Researcher: The target is a MarR-type helix-turn-helix protein from Hyphomicrobiales. Its sequence is: MIDQLAIEAYALSATFRRHGTVLAARAGQTQPRWQVLRAASMELLSVPQIARRLGVTRQNVQRITDELVADRLVQLVLNQDHKASPHLVLTPRGQETLDALTEAGVDYRKAVWPRLRHVDLADLVALLKSVNHALAEVDLEAETVEGAKSRRSGEGRRIRKSS

The starting binder is this nanobody: DVQLQESGGGSVQAGGSLTLSCTASGLTKEVVYSGWYRQAPGKERELIATITMSGIIEYKDSVQGRFIITRDNTGDNTKSTVTLQMNRLKPEDTAVYYCNTLVDGDEEYTWGQGTRVTVSS

Structure prediction before any mutation:
Amino acid sequence: MIDQLAIEAYALSATFRRHGTVLAARAGQTQPRWQVLRAASMELLSVPQIARRLGVTRQNVQRITDELVADRLVQLVLNQDHKASPHLVLTPRGQETLDALTEAGVDYRKAVWPRLRHVDLADLVALLKSVNHALAEVDLEAETVEGAKSRRSGEGRRIRKSS
Amino acid sequence: DVQLQESGGGSVQAGGSLTLSCTASGLTKEVVYSGWYRQAPGKERELIATITMSGIIEYKDSVQGRFIITRDNTGDNTKSTVTLQMNRLKPEDTAVYYCNTLVDGDEEYTWGQGTRVTVSS
């Protein structure tokens, strides 16, 4: 059952990604750019903060942010307390772009709703949240790193401290 | 050239209220961010309230619940006015208050000259 869950979860994720790509293209955007624009419209956030919100790397969000700034959809605001991590704000063009993306999202939900009326979406979302929460408590990286350090720390196969 | 004018400063007794205004004029593009700052004697300038074009508002903890920032968006895009309503003022709110703004496409903030607020105990 866990393998079947993973198969369906990957398939659903791919479907949403494909649909998001088509919808974002209606406003001349990509799905990742849409996610960054939306995040920046809701809170004053820096690149690291957006990366945490979206579950993607800081490098990826930085690249997207640079593109949005170059296209004048986003502008950077220096925070006195965090001079090395400026916040993103939408420009008027950025807000217009996000509004168009939002409208496409509304149209999408209207189009798919009839196909999903027989599905208890509230229950499905609650189940998915529970599964995600339970799986997030499994820390495979800490186990792998801890085991490697324990076995090999004496022979210099690892970075001993830093550098 | 964009110019900022603060107004509304003055003296008030503790517990009183003041309303500060910051008017940006000479705008050819929209304001994407505005902030209110204050500098008490012998201290560094501190950010106390912000508002973005998208309507995001943030306050410093020391003024949260007492100060209200708003922006007047009534039509004319050559001017923008941001207001700071300061309620239940305390002597420690005594400072020079500055506004700044970031205009769409500008790389640097425009700053006002400051308006003095004095709160007597």

Where does it sit?

Modeller: On target strand residues Q75 to V77 and V89, flanked by S41 to L44, L78 to Q80, and T91, P92 and Q95. Numbering is sequential along each chain, with no antibody scheme. All structures and binding effects here are computed, not measured.

Researcher: Binder S54, in CDR2, hydrogen-bonds to target Q95. Does the S54L mutant retain, exceed or fall short of the starting binding?

Modeller: It is predicted to fall far short, with no reliable binding pose. Leucine's side chain cannot hydrogen-bond, which probably matters at this polar spot.

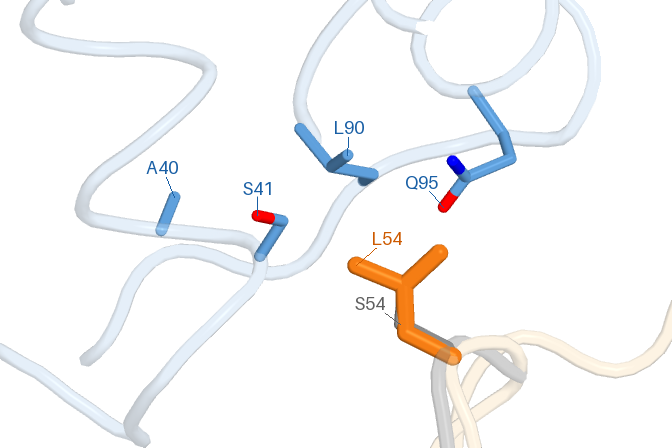
S54L overlaid on the earlier pose, with the old side chain gray, the new one orange, and target A40, S41, L90 and Q95 blue. Throughout, dashed lines are the polar contacts of just the one model drawn; only those that persist from model to model count as bonds in the text.

Researcher: In CDR3, the G105 backbone hydrogen-bonds to target Q75, and Y109 to the backbone of target L78. How does G105T+Y109I affect recognition?

Modeller: Predicted recognition suffers badly, and the binder cannot be placed with confidence. Threonine may crowd the loop, and isoleucine lacks a polar group, but their effects cannot be separated.

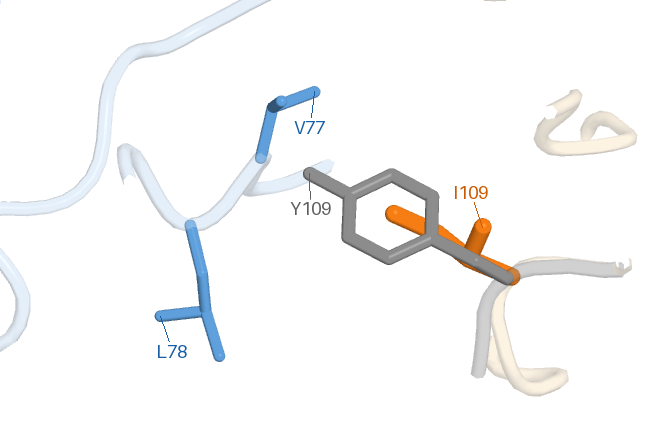
Y109I overlaid on the earlier pose, beside target V77 and L78.

Researcher: If G105N alone were made at that contact with target Q75, would binding suffer?

Modeller: Yes, predicted binding would suffer severely, and no clear pose emerges. Glycine is tiny and flexible, so the loop may struggle to accommodate something as large as asparagine.

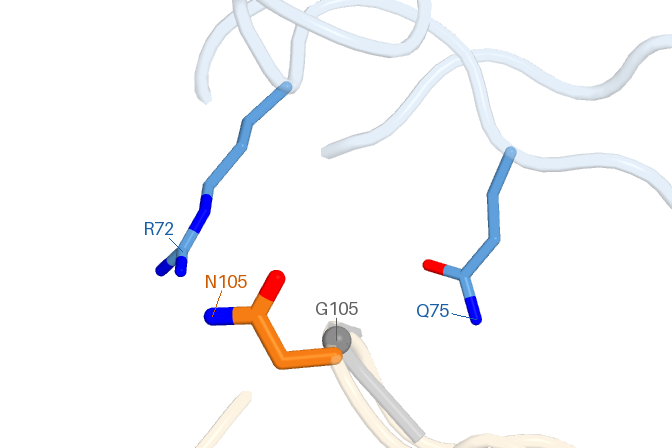
G105N overlaid on the earlier pose, near target R72 and Q75.

Researcher: V32 in CDR1 rests against target V89, and D104 in CDR3 against target T91 and P92. Is binding better after V32S+D104L, or not?

Modeller: It is predicted to be far worse, leaving the pose uncertain. Serine gives up a hydrophobic side chain and leucine removes a charge. Either could be responsible.

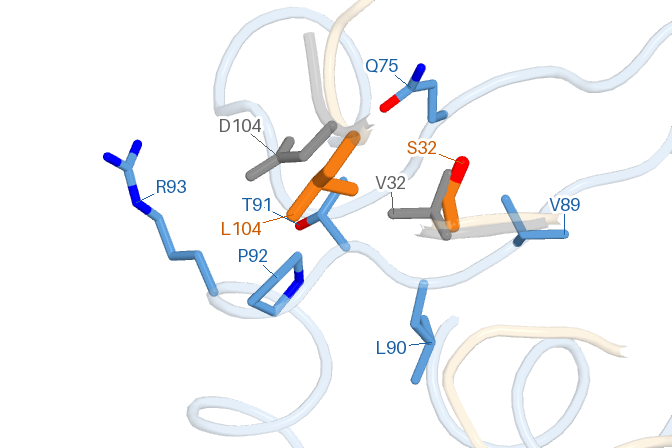
V32S+D104L overlaid on the earlier pose, near target V89, T91 and P92.

Researcher: E58 in CDR2 lies against target L44. Is E58D bad news for binding?

Modeller: Yes, very bad news in the prediction, with no dependable pose. Aspartate keeps the charge but is one carbon shorter, so this design may need the reach to target L44.

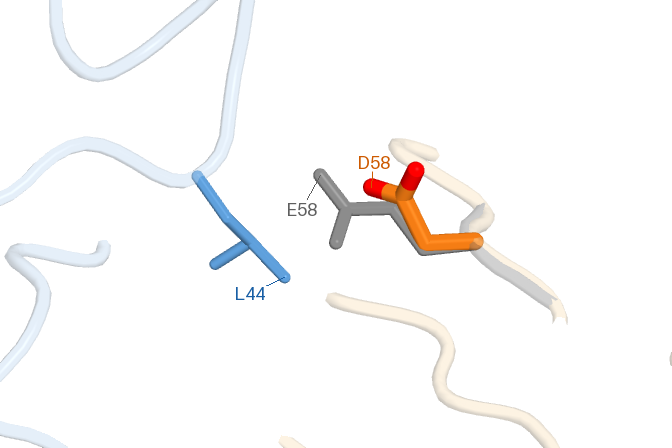
E58D overlaid on the earlier pose, beside target L44.

Researcher: Back to binder V32, which touches target V89. Does V32A retain, exceed or fall short of the starting binding?

Modeller: Its computed binding falls far short, and its placement is unresolved. Alanine is nonpolar too, which suggests that valine's bulk matters.

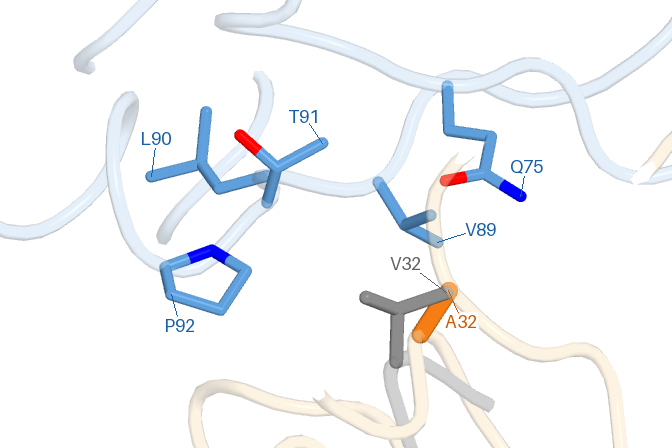
V32A overlaid on the earlier pose, near target Q75, V89 and T91.

Researcher: Y33 in CDR1 contacts target V77, and binder E58 contacts target L44. What does Y33V+E58D do to recognition?

Modeller: Modelled recognition suffers greatly, without a trustworthy pose. E58D is already damaging alone, so this says little about losing the aromatic ring.

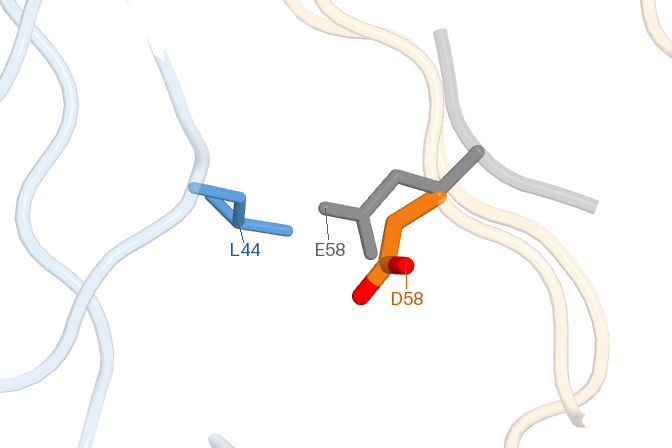
E58D beside target L44.

Researcher: If S54N replaced the binder serine that bonds to target Q95, would binding suffer?

Modeller: No, predicted binding would improve. N54 hydrogen-bonds to the backbone of target S41 instead. Its amide probably reaches a partner that leucine, though similar in size, cannot bond to. This becomes the best design so far.

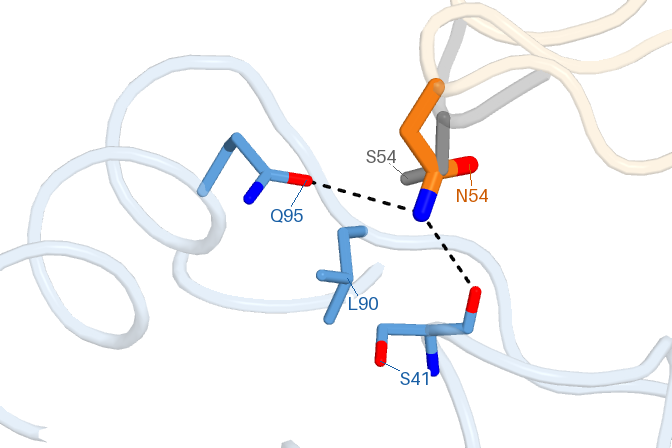
S54N among target S41, L90 and Q95.

Researcher: D106 in CDR3 makes a backbone hydrogen bond to target Q75. Is binding better after adding D106E, or not?

Modeller: Better, yes, as predicted, so it is carried forward with S54N. The backbone bond persists, and binder T52 regains a contact with target V89. The local contacts do not explain the gain.

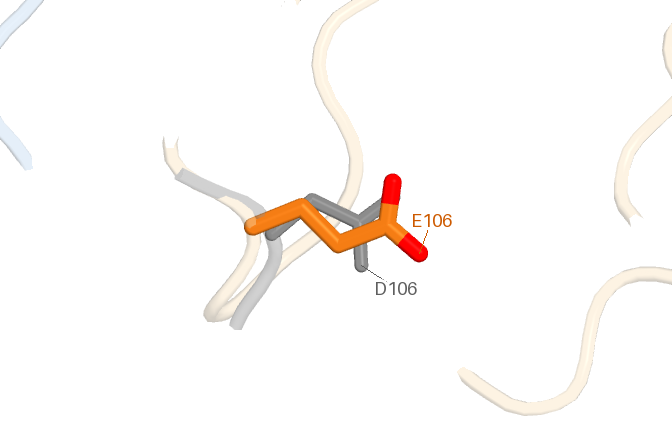
D106E, with no target residue close enough to draw.

Researcher: T50 in CDR2 has no consistent target contact, while binder Y109 bonds to the backbone of target L78. Is T50F+Y109Q bad news?

Modeller: No, it is good news for predicted binding, and both replacements join the best design so far. F50 settles against target L44, while Q109 keeps the L78 bond and also touches target V77. Binder I56 and E58 leave L44, E58 ends up near the like-charged target E43, and binder L47 loses target N79. Hydrophobic cover for L44 may outweigh those costs, but neither replacement can be credited alone.

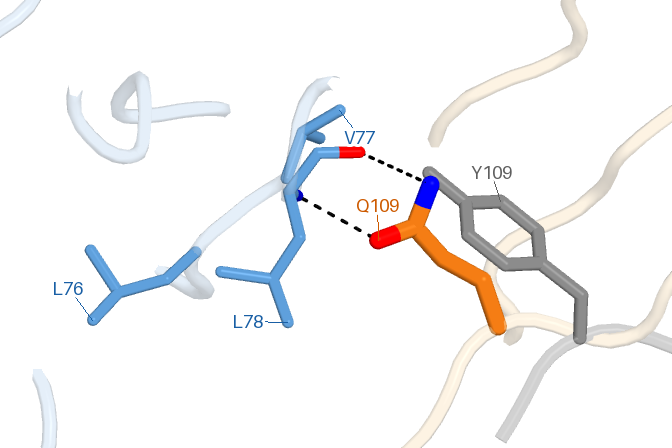
Y109Q beside target L76, V77 and L78.

Researcher: L102 in CDR3 leans on target Q75. Does L102I retain, exceed or fall short of the binding of the best design so far?

Modeller: It is expected to fall far short. I102 touches target V77 instead, while binder Q109 loses V77 and binder T52 loses target V89. Branching closer to the backbone seems to upset the fit along the strand.

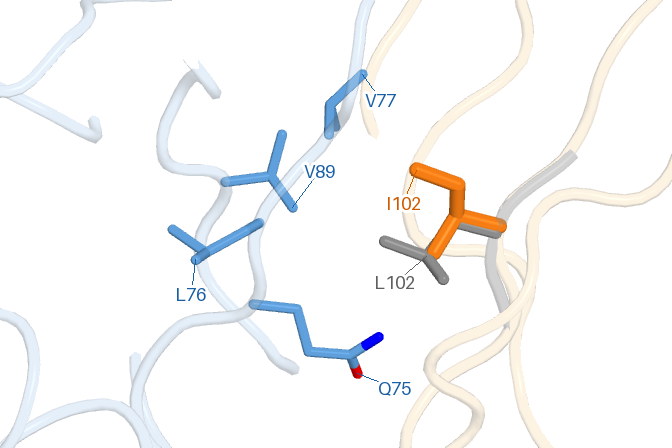
L102I among target Q75, L76, V77 and V89.

Researcher: T52 in CDR2 sits against target V89. How does T52Y affect recognition?

Modeller: Predicted recognition suffers heavily, and no convincing pose remains. Tyrosine is probably too large for the space threonine occupies.

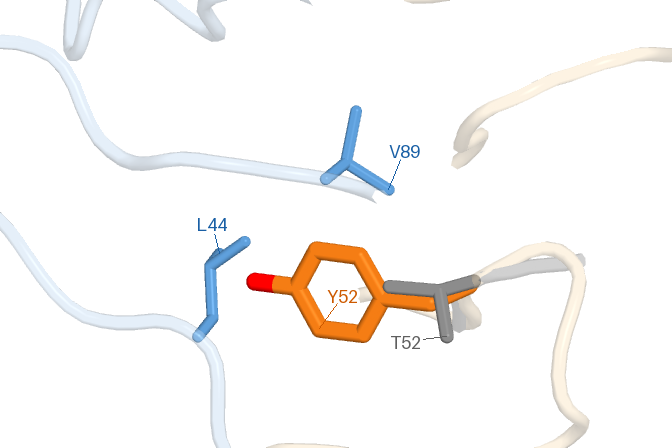
T52Y overlaid on the earlier pose, near target L44 and V89.

Researcher: Binder V32 and L102 touch target V89 and Q75, respectively. If V32N+L102H were made, would binding suffer?

Modeller: Yes, modelled binding would suffer sharply. H102 still touches Q75, but N32 leaves V89 for target Q75 and T91. Binder V103 loses its backbone bond to Q75, and new contacts from binder Y33 and F50 do not compensate. Making two hydrophobic positions polar is a plausible cause, though their shares are unknown.

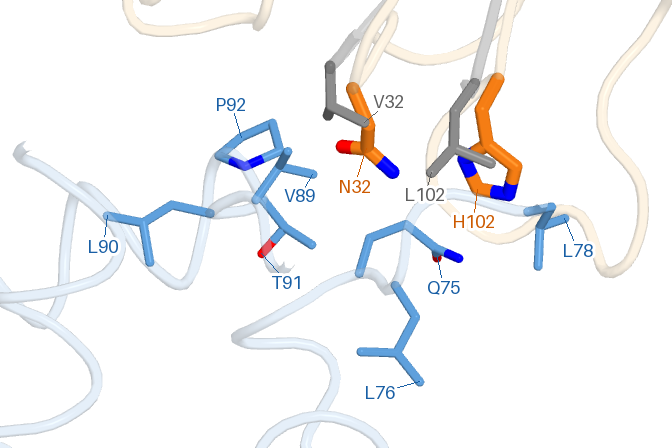
V32N+L102H near target Q75, V89 and T91.

Researcher: Binder G105 still bonds through its backbone to target Q75. Is binding better after G105S, or not?

Modeller: Not better, but about unchanged in the prediction, so glycine stays. The bond survives. Small serine may fit where asparagine does not, although the surrounding design also differs.

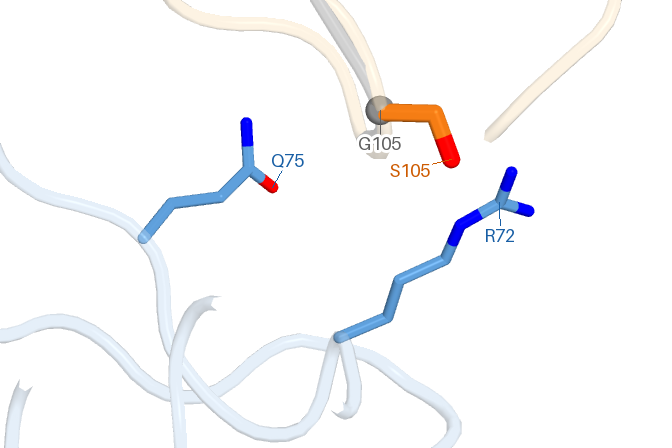
G105S near target R72 and Q75.

Researcher: Binder F50 covers target L44. Is F50I bad news?

Modeller: Neither good nor bad for predicted binding, so F50 stays. Isoleucine also covers L44. Binder Y33, Y37 and E58 gain contacts, while T52 loses one. A sizeable hydrophobic side chain seems sufficient, aromatic or not.

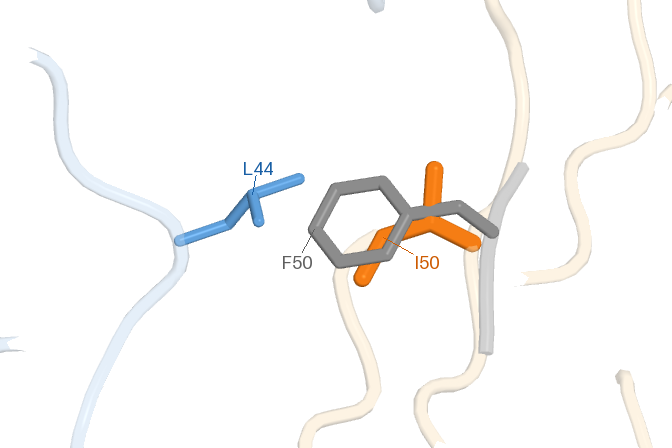
F50I beside target L44.

Researcher: Binder V32 touches target V89, and binder E58 lies near the negative charge of target E43. Does V32I+E58D retain, exceed or fall short of the current binding?

Modeller: It roughly retains it in the prediction and is not carried forward. I32 keeps V89 and adds target Q75 and T91, while binder L102 loses Q75. D58 has no lasting contact. Shortening it may matter less now that binder F50 covers target L44, though I32 could be masking a cost.

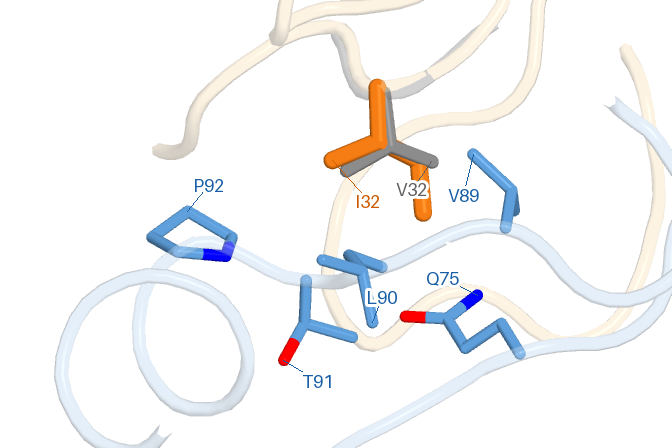
V32I near target Q75, V89 and T91.

Researcher: K29 in CDR1 sits near target R72, both positive, and E107 in CDR3 has no regular target contact. What does K29G+E107T do to recognition?

Modeller: Computed recognition looks essentially the same, so neither is kept. Neither new residue engages the target steadily. Binder D104 gains a salt bridge to R72, but binder G105 loses its bond to target Q75, so the changes may cancel.

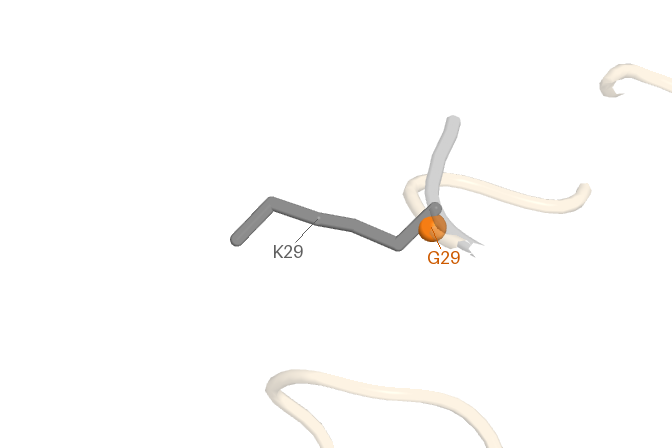
K29G, with no target residue close enough to draw.

Researcher: Binder D104 rests on target P92. If D104E were made, would binding suffer?

Modeller: No, it is predicted to hold steady, and D104 stays. Glutamate keeps the charge and the P92 contact, apparently gaining nothing from its length.

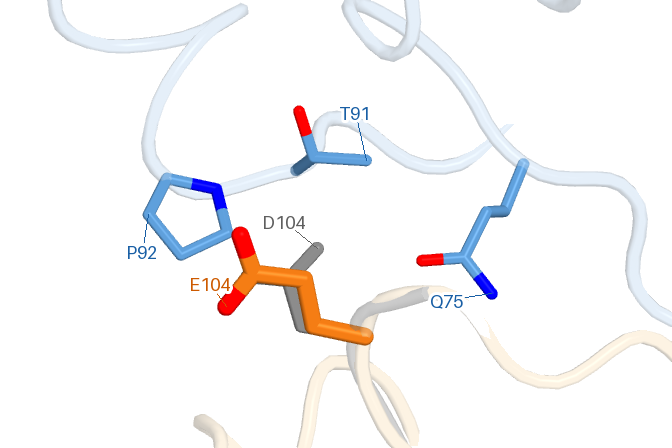
D104E near target Q75, T91 and P92.

Researcher: Which design is best overall?

Modeller: T50F+S54N+D106E+Y109Q, which is predicted to bind far better than the start and has a confidently modelled interface. Its sequence is: DVQLQESGGGSVQAGGSLTLSCTASGLTKEVVYSGWYRQAPGKERELIAFITMNGIIEYKDSVQGRFIITRDNTGDNTKSTVTLQMNRLKPEDTAVYYCNTLVDGEEEQTWGQGTRVTVSS

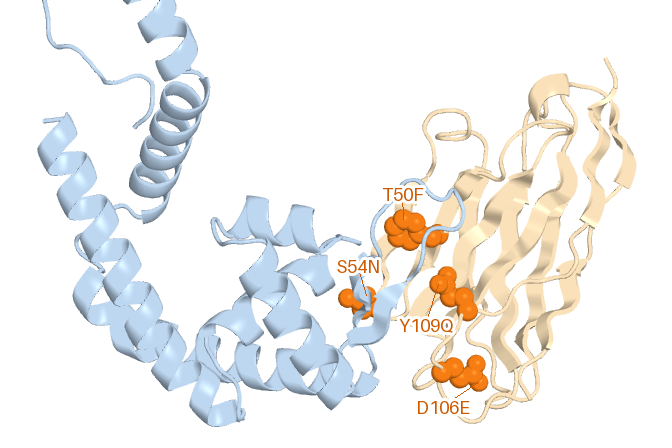
The whole final complex, with the target pale blue, the binder pale orange and side chains that differ from the start as orange spheres.

Researcher: What does this target want from a binder?

Modeller: The predictions favor a CDR3 that hydrogen-bonds to target Q75 through the backbone at binder positions 103, 105 and 106, with leucine at 102 and glycine or serine at 105. They prefer glutamate to aspartate at 106 and accept either at 104.

Over target L44, V77 and V89, they favor closely fitted packing: valine or possibly isoleucine at binder position 32, phenylalanine or isoleucine at 50, and compact threonine at 52, alongside Y33. Around that patch, they favor amides that reach the target backbone, N54 to target S41 and Q109 to target L78, although the gain with Q109 is seen only together with F50.

They disfavor shrinking binder position 32, making 32 and 102 polar together, isoleucine at 102, a large ring at 52, leucine at 54 and bulkier residues at 105. Shortening E58 also looks costly while it still rests against target L44.